A binder for this site on a putative quinol monooxygenase from Maridesulfovibrio sp. faces a problem of mixed chemistry. Acidic and basic side chains lie among aromatic and aliphatic ones, on a largely helical surface bordered by loops and a strand. Covering the nonpolar groups can pay, but charged groups that lose their water need new partners.

Target sequence: MTARIKAKSGCVDELRARLEKSVGGCAGQEGLLIYYLHQDKDDPALFMVYGHFSSEASYRMHMDSELLRKTYDDIVGLVESLPEVKFWTMLEKTGV

Starting nanobody: EVQLVESGGGLVQAGGSLRLSCVASGITISNGYLAWYRQPPGNERDWVATISRTKTVYADSVKGRFTVSRDNAKNTLYLQMNSLEPEDTATYYCWDLQYVIWGQGTLVTVSS

Numbering runs sequentially along each chain, without an antibody scheme. None of these binders has been made or assayed, so all structures and binding effects are computed.

At the start, the binder's CDR1 meets target R69 and Y72, its CDR2 lies against E66, D73 and V76, and its CDR3 reaches R60, M63, L82, V85 and F87. Each step makes substitutions in the current lead, initially this starting nanobody, and is compared with it.

## Step 1: S30Y+R53I+Q98D

What happens when S30Y+R53I+Q98D alters all three binding loops?

Prediction: The variant scores far below the starting design, and no reliable pose emerges. Binder R53 had formed a salt bridge with target E66, which isoleucine cannot do. S30 had no consistent contact, and Q98 only grazed the target around R60 and D64. The loss cannot be assigned to one substitution, and none is kept.

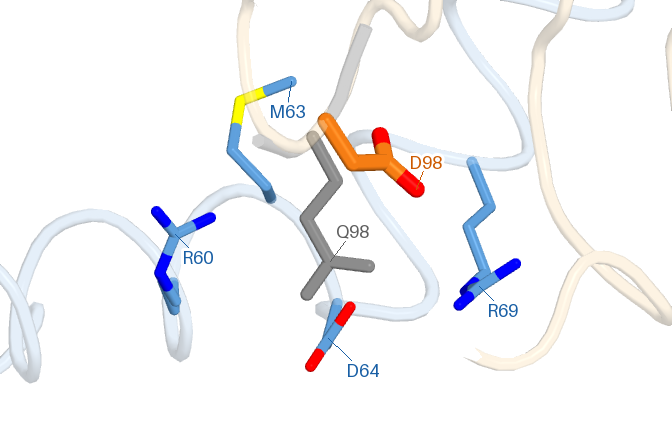
Q98D beside target R60, M63, D64 and R69, with the old side chain gray, the new one orange and target residues blue. In every panel, a dashed line is a polar contact in that particular model; the discussion ignores those that don't recur across predictions.

## Step 2: Y33R+S52G+R53W

How does the nanobody respond to Y33R+S52G+R53W?

Prediction: The combination is predicted to diminish binding sharply, again leaving the pose uncertain. It removes the binder Y33 ring from target Y72, the S52 hydroxyl from D73 and the R53 charge from E66. Any of these could matter, and the starting design stays.

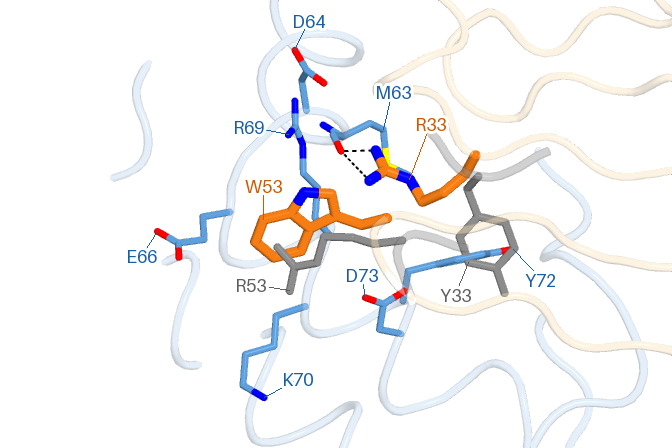
Y33R and R53W near target M63, E66, R69, Y72 and D73.

## Step 3: S30T

What does S30T, an added methyl group in CDR1, do?

Prediction: It scores about level with the current lead and is not adopted. Neither serine nor threonine keeps a steady contact with the target, so the methyl probably has little to act on.

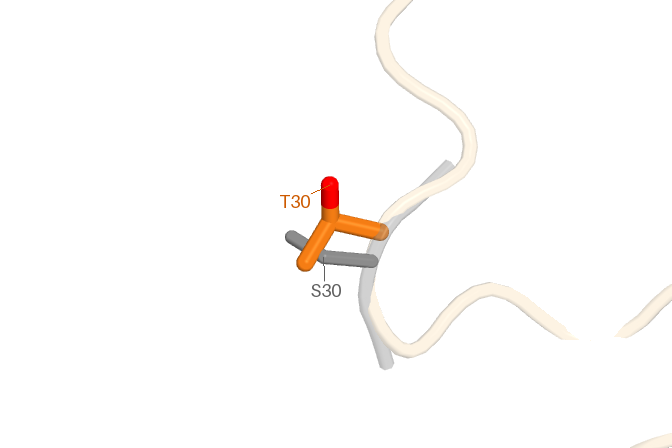
S30T, with no target residue near enough to draw.

## Step 4: V57S

How does V57S, which puts a hydroxyl on a nonpolar CDR2 position, compare?

Prediction: V57S is predicted to boost binding and is carried forward. Valine only rested against target V76. Serine keeps that contact while hydrogen bonding to K8 and the V76 backbone, suggesting that this spot suits a polar group. Elsewhere, binder Y33 gains packing and a hydrogen bond at target M63, and binder L97 reaches L82.

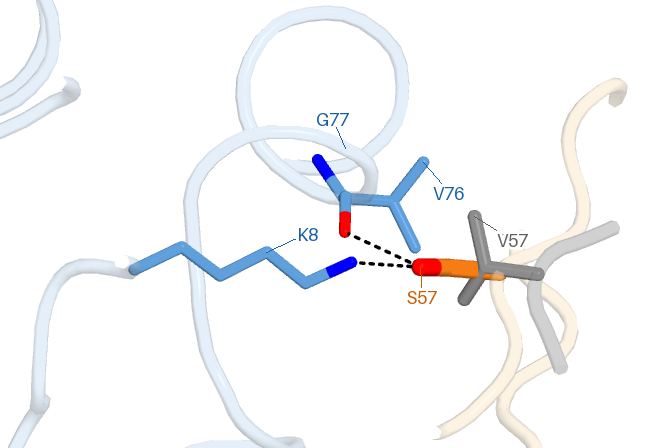
V57S with target K8, V76 and G77.

## Step 5: Y99W

What follows from Y99W, a larger ring in CDR3?

Prediction: This variant is predicted to bind worse and is set aside. Either ring lies against target R60, but neighboring binder Q98 loses its own packing there and trades a hydrogen bond to the R60 backbone for one from its own backbone. Binder Y33 also loses its bond to target M63. The bulkier ring may unsettle its surroundings.

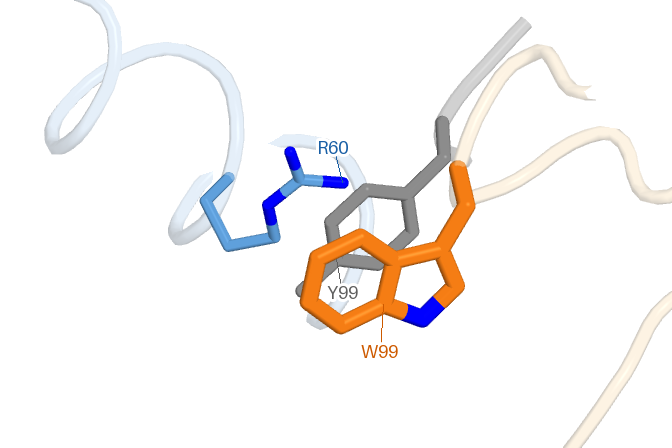
Y99W next to target R60.

## Step 6: R53K

What is the effect of R53K, exchanging one positive side chain for another in CDR2?

Prediction: It scores far below the current lead, which stands, and yields no dependable pose. In the lead, binder R53 bridges target E66 and D73 and lies against R69 despite their like charges. Charge alone seems insufficient: arginine's broad, flat guanidinium may span the acids in a way that lysine's amine cannot.

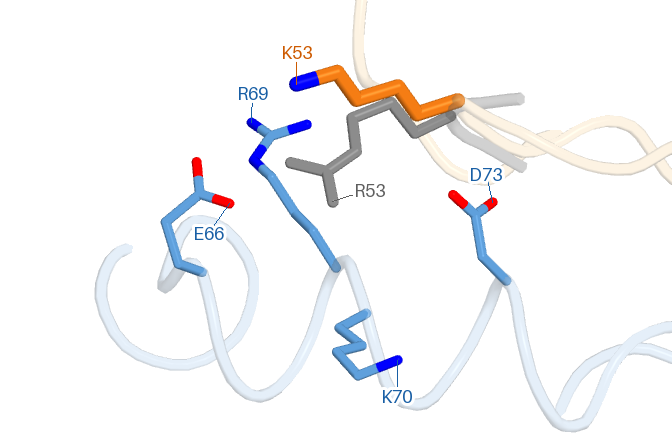
R53K laid onto the earlier design's pose, with target E66, R69, K70 and D73.

## Step 7: R53T

How does R53T, a short, neutral side chain at that position, fare?

Prediction: R53T is predicted to destabilize the complex severely, and the pose cannot be placed with confidence. Threonine has neither the reach nor the charge for salt bridges to target E66 and D73. Like lysine, it points to a specific need for arginine, which stays.

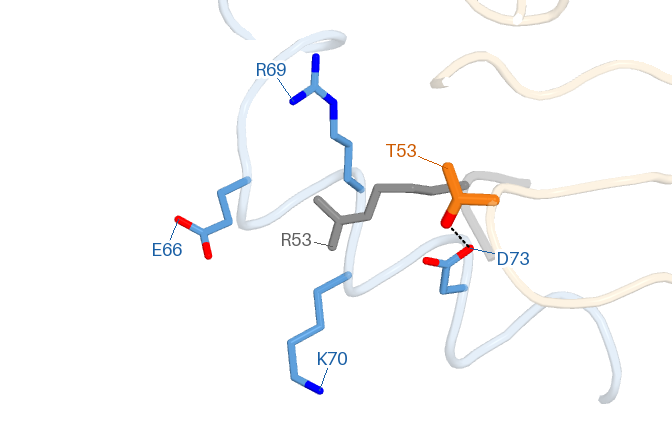
R53T among target E66, R69, K70 and D73.

## Step 8: S52G+R53I+V100T

What does S52G+R53I+V100T do across CDR2 and CDR3?

Prediction: The variant is predicted to bind far worse, has no trustworthy pose and is dropped. Binder S52 had hydrogen bonded to target D73, and V100 had packed against Y59, V85 and F87. Given steps 6 and 7, losing binder R53 could be explanation enough, so little is learned about the other substitutions.

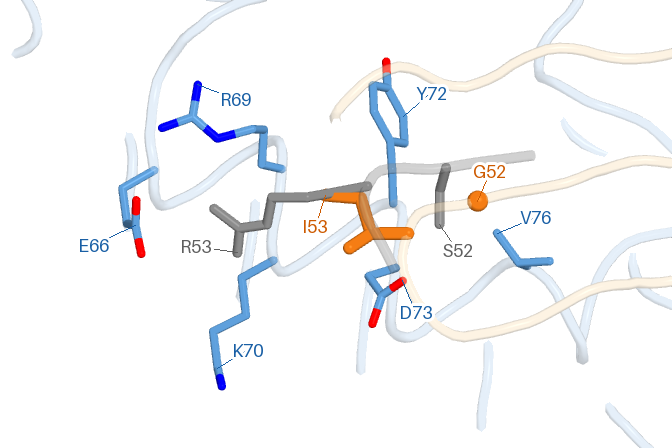
R53I and S52G near target E66, R69, Y72, D73 and V76.

## Step 9: S52T

How does S52T, a methyl beside the CDR2 hydroxyl, change things?

Prediction: S52T is predicted to stabilize the complex and joins the current lead. Threonine preserves serine's hydrogen bond to target D73 and adds packing against Y72 and V76. The methyl probably covers nonpolar surface without costing the acid its partner. Binder Q98 also comes to rest on target M63.

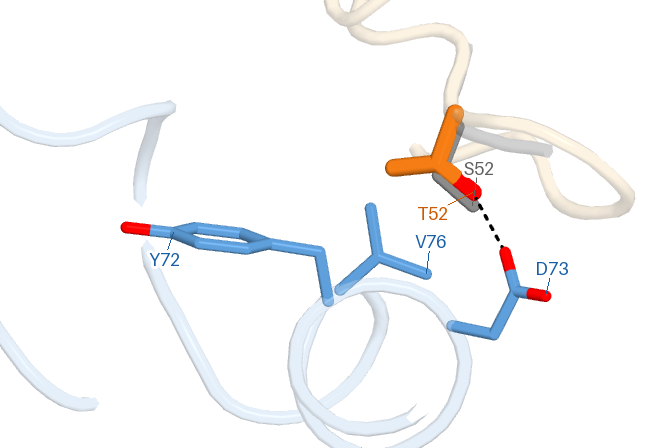
S52T with target Y72, D73 and V76.

## Step 10: G32P+T50S+S57N

What comes of G32P+T50S+S57N, spread over CDR1 and CDR2?

Prediction: The trio scores above the current lead, and all three are carried forward. Binder P32, like glycine, only brushes target R69. S50 keeps threonine's contact with L82 but leaves V76, and N57 repeats serine's contacts with K8 and V76. Binder Y33 parts from target L82, and V100 from Y59. These contacts do not explain the gain, and this step cannot apportion it.

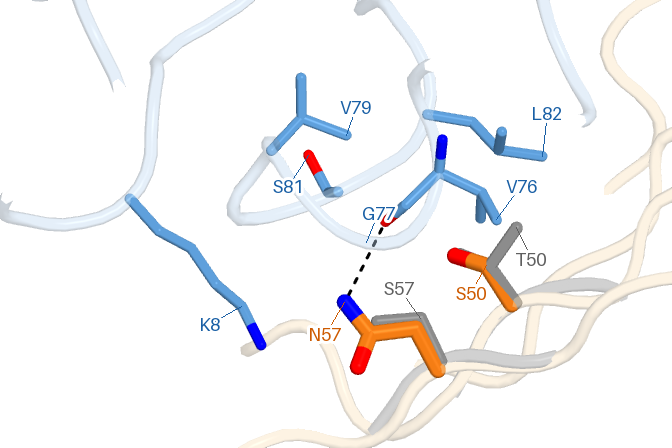
S57N and T50S near target K8, V76, S81 and L82.

## Step 11: L97I

What does L97I, which moves a side-chain branch in CDR3, do?

Prediction: L97I is predicted to diminish binding greatly, so leucine stays. Both isomers hydrogen bond through their backbone to target Y59 and pack against M63, Y72 and P83, but isoleucine touches L82 in place of V85. The patch may demand leucine's shape, though this small shift hardly accounts for so large a loss.

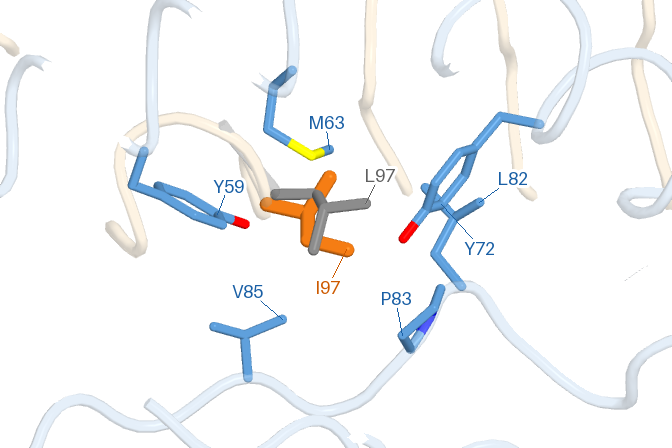
L97I among target Y59, M63, Y72, L82, P83 and V85.

## Step 12: P32G+S50T+V100R

How does P32G+S50T+V100R, two reversions and a new charge, perform?

Prediction: It scores far below the current lead and is discarded. Binder R100 forms a salt bridge with target E56 and keeps F87, but exchanges V85 for Y59. T50 touches V76 instead of L82, and G32 has no steady contact. Binder N31 loses its backbone bond to target R69. Whichever substitution is responsible, the new salt bridge does not compensate.

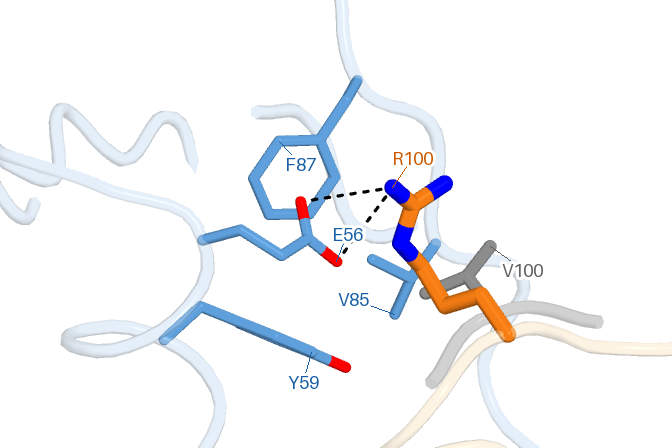
V100R with target E56, Y59, V85 and F87.

## Step 13: P32G+Y33V+N57S

What happens with P32G+Y33V+N57S?

Prediction: This design is predicted to bind worse, leaving the current lead in place. Binder Y33 had packed against target M63, R69 and Y72 and hydrogen bonded to the M63 and R69 backbones. Valine touches only Y72 and L82. Binder positions 32 and 57 keep their contacts, so the missing tyrosine is a plausible cause, though it is not isolated here.

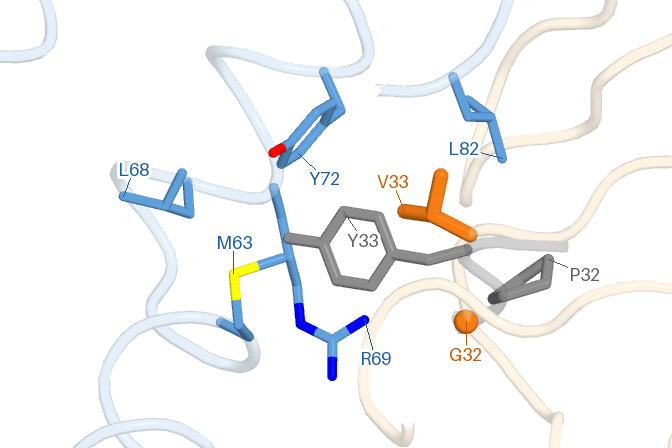
Y33V and P32G near target M63, R69, Y72 and L82.

## Step 14: N57G

What is the result of N57G, which removes a CDR2 side chain?

Prediction: N57G is predicted to destabilize the complex markedly and is not kept. The hydrogen bonds to target K8 and the V76 backbone vanish, and glycine scarcely meets V76. Binder N31 also loses its bond to target R69. Together with step 4, this suggests that position 57 needs a side chain able to hydrogen bond.

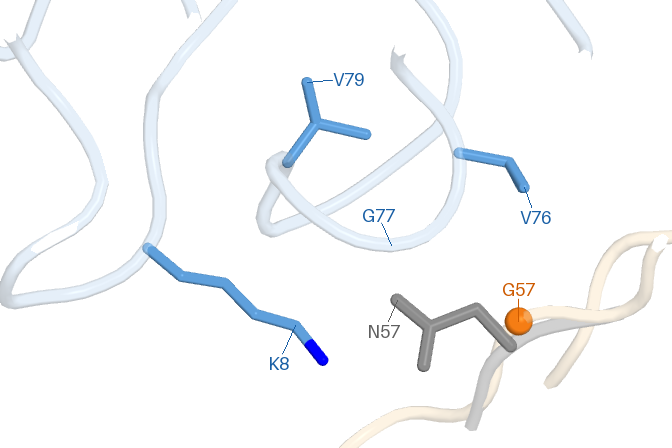
N57G beside target K8, V76, G77 and V79.

## Step 15: V100R

How does V100R fare on its own?

Prediction: It scores below the current lead, so valine remains. Arginine again lies against target Y59 and F87 and gives up V85, this time without the E56 salt bridge. Binder R53 also loses its backbone bond to target D73. A compact hydrocarbon probably fits this nonpolar patch better than a long, charged chain.

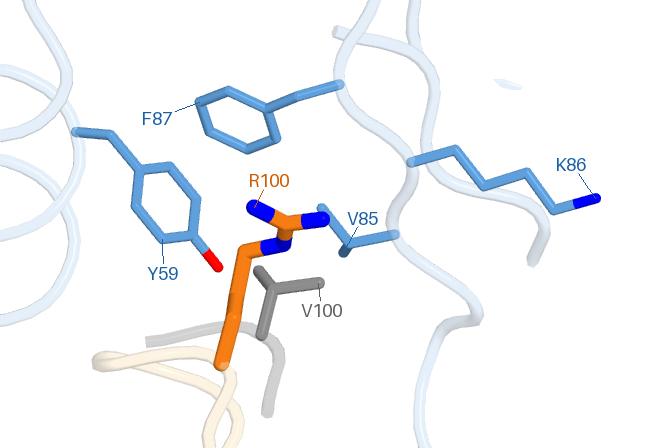
V100R near target Y59, V85, K86 and F87.

## Step 16: N31D+N57S+V100R

What does N31D+N57S+V100R do?

Prediction: The combination is predicted to diminish binding and is passed over. Binder N31 had packed against target R69 and bonded to it through its backbone, whereas aspartate holds no steady contact despite its complementary charge. S57 matches asparagine's contacts, and R100 again leaves target V85. Since V100R scores lower alone, the effect of the other two is unclear.

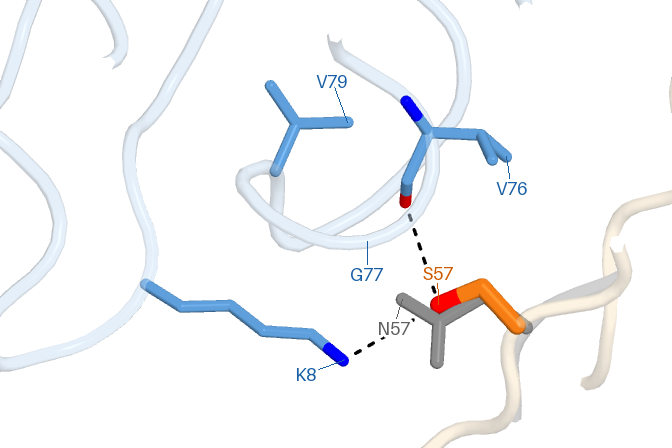
N57S with target K8, V76, G77 and V79.

## Step 17: Y33V

What is the effect of Y33V alone in CDR1?

Prediction: The variant is predicted to bind much worse, and tyrosine is retained. Valine touches target Y72 and L82 but loses the packing and hydrogen bonds at M63 and R69, presumably because it lacks both reach and a hydroxyl. The drop exceeds that in step 13, which includes the same substitution, so these effects do not simply add.

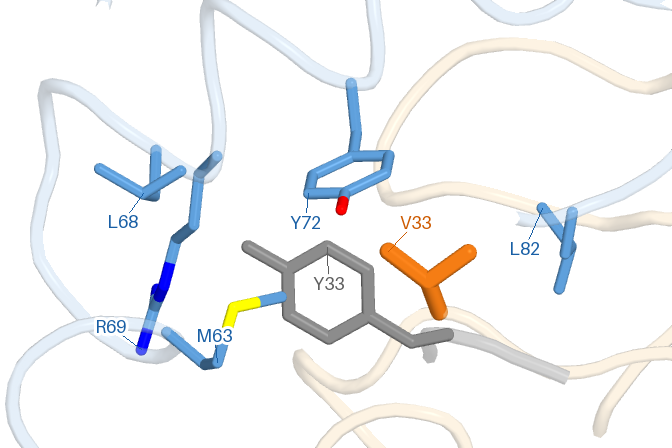
Y33V among target M63, L68, R69, Y72 and L82.

## Step 18: P32G

What does the single CDR1 reversion P32G do?

Prediction: P32G scores below the current lead, and proline stays. Both residues merely skim target R69, so contacts offer no explanation. Proline restricts the backbone and may help hold binder N31 and Y33 in position.

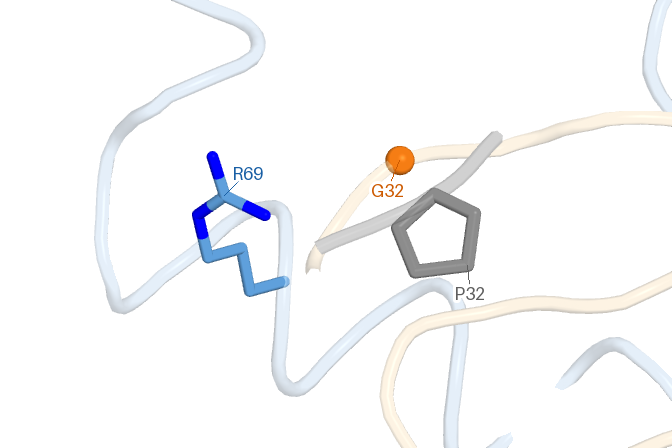
P32G beside target R69.

## Step 19: S50T

How does S50T, restoring a methyl in CDR2, compare?

Prediction: S50T is predicted to destabilize the complex and is not taken up. Threonine keeps serine's contact with target L82 and adds V76, so the contacts do not explain the loss. The methyl may crowd a spot where binder T52 already packs against target V76.

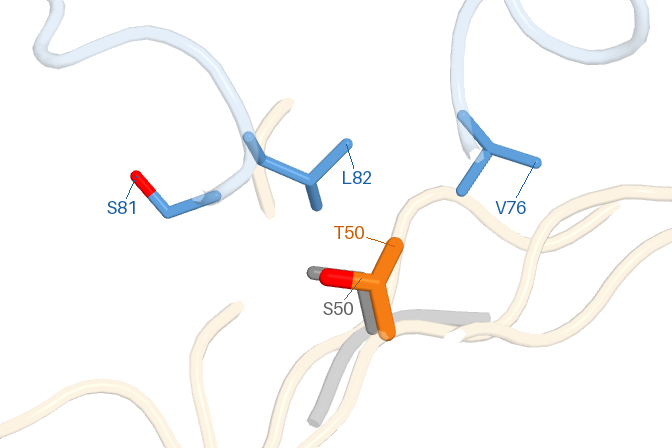
S50T with target V76, S81 and L82.

## What this target wants

The best design overall comes from step 10 and carries G32P+T50S+S52T+V57N relative to the start. It is predicted to bind far better than the starting nanobody, with moderate confidence in the modelled interface.

Final sequence: EVQLVESGGGLVQAGGSLRLSCVASGITISNPYLAWYRQPPGNERDWVASITRTKTNYADSVKGRFTVSRDNAKNTLYLQMNSLEPEDTATYYCWDLQYVIWGQGTLVTVSS

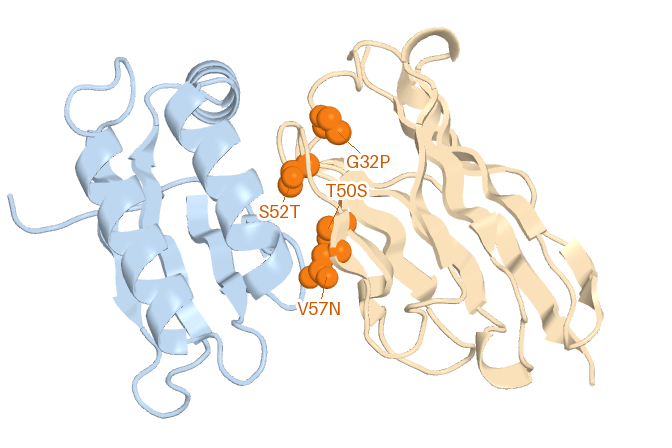
The whole final complex, with the target pale blue, the binder pale orange and side chains that differ from the start as orange spheres.

At the target's acidic E66 and D73, the predictions favor arginine at binder position 53. Beside it, threonine at 52 serves both polar D73 and nonpolar Y72 and V76. Binder position 57 does best with a small hydrogen-bonding side chain facing target K8 and the V76 backbone. Asparagine and serine make the same contacts there and are never compared alone.

Against target M63, R69 and Y72, the predictions favor tyrosine at binder position 33, preceded by proline. Along the nonpolar surface running through target L82, P83, V85 and F87, they favor serine at binder position 50, leucine at 97 and valine at 100.

They argue against replacing binder R53 even with lysine, shrinking Y33, putting glycine at 32 or 57, enlarging S50 or Y99, swapping L97 for isoleucine, or placing arginine at 100. On this surface, keeping a residue's charge or hydrophobicity is no guarantee of keeping its predicted binding, because shape appears to matter too.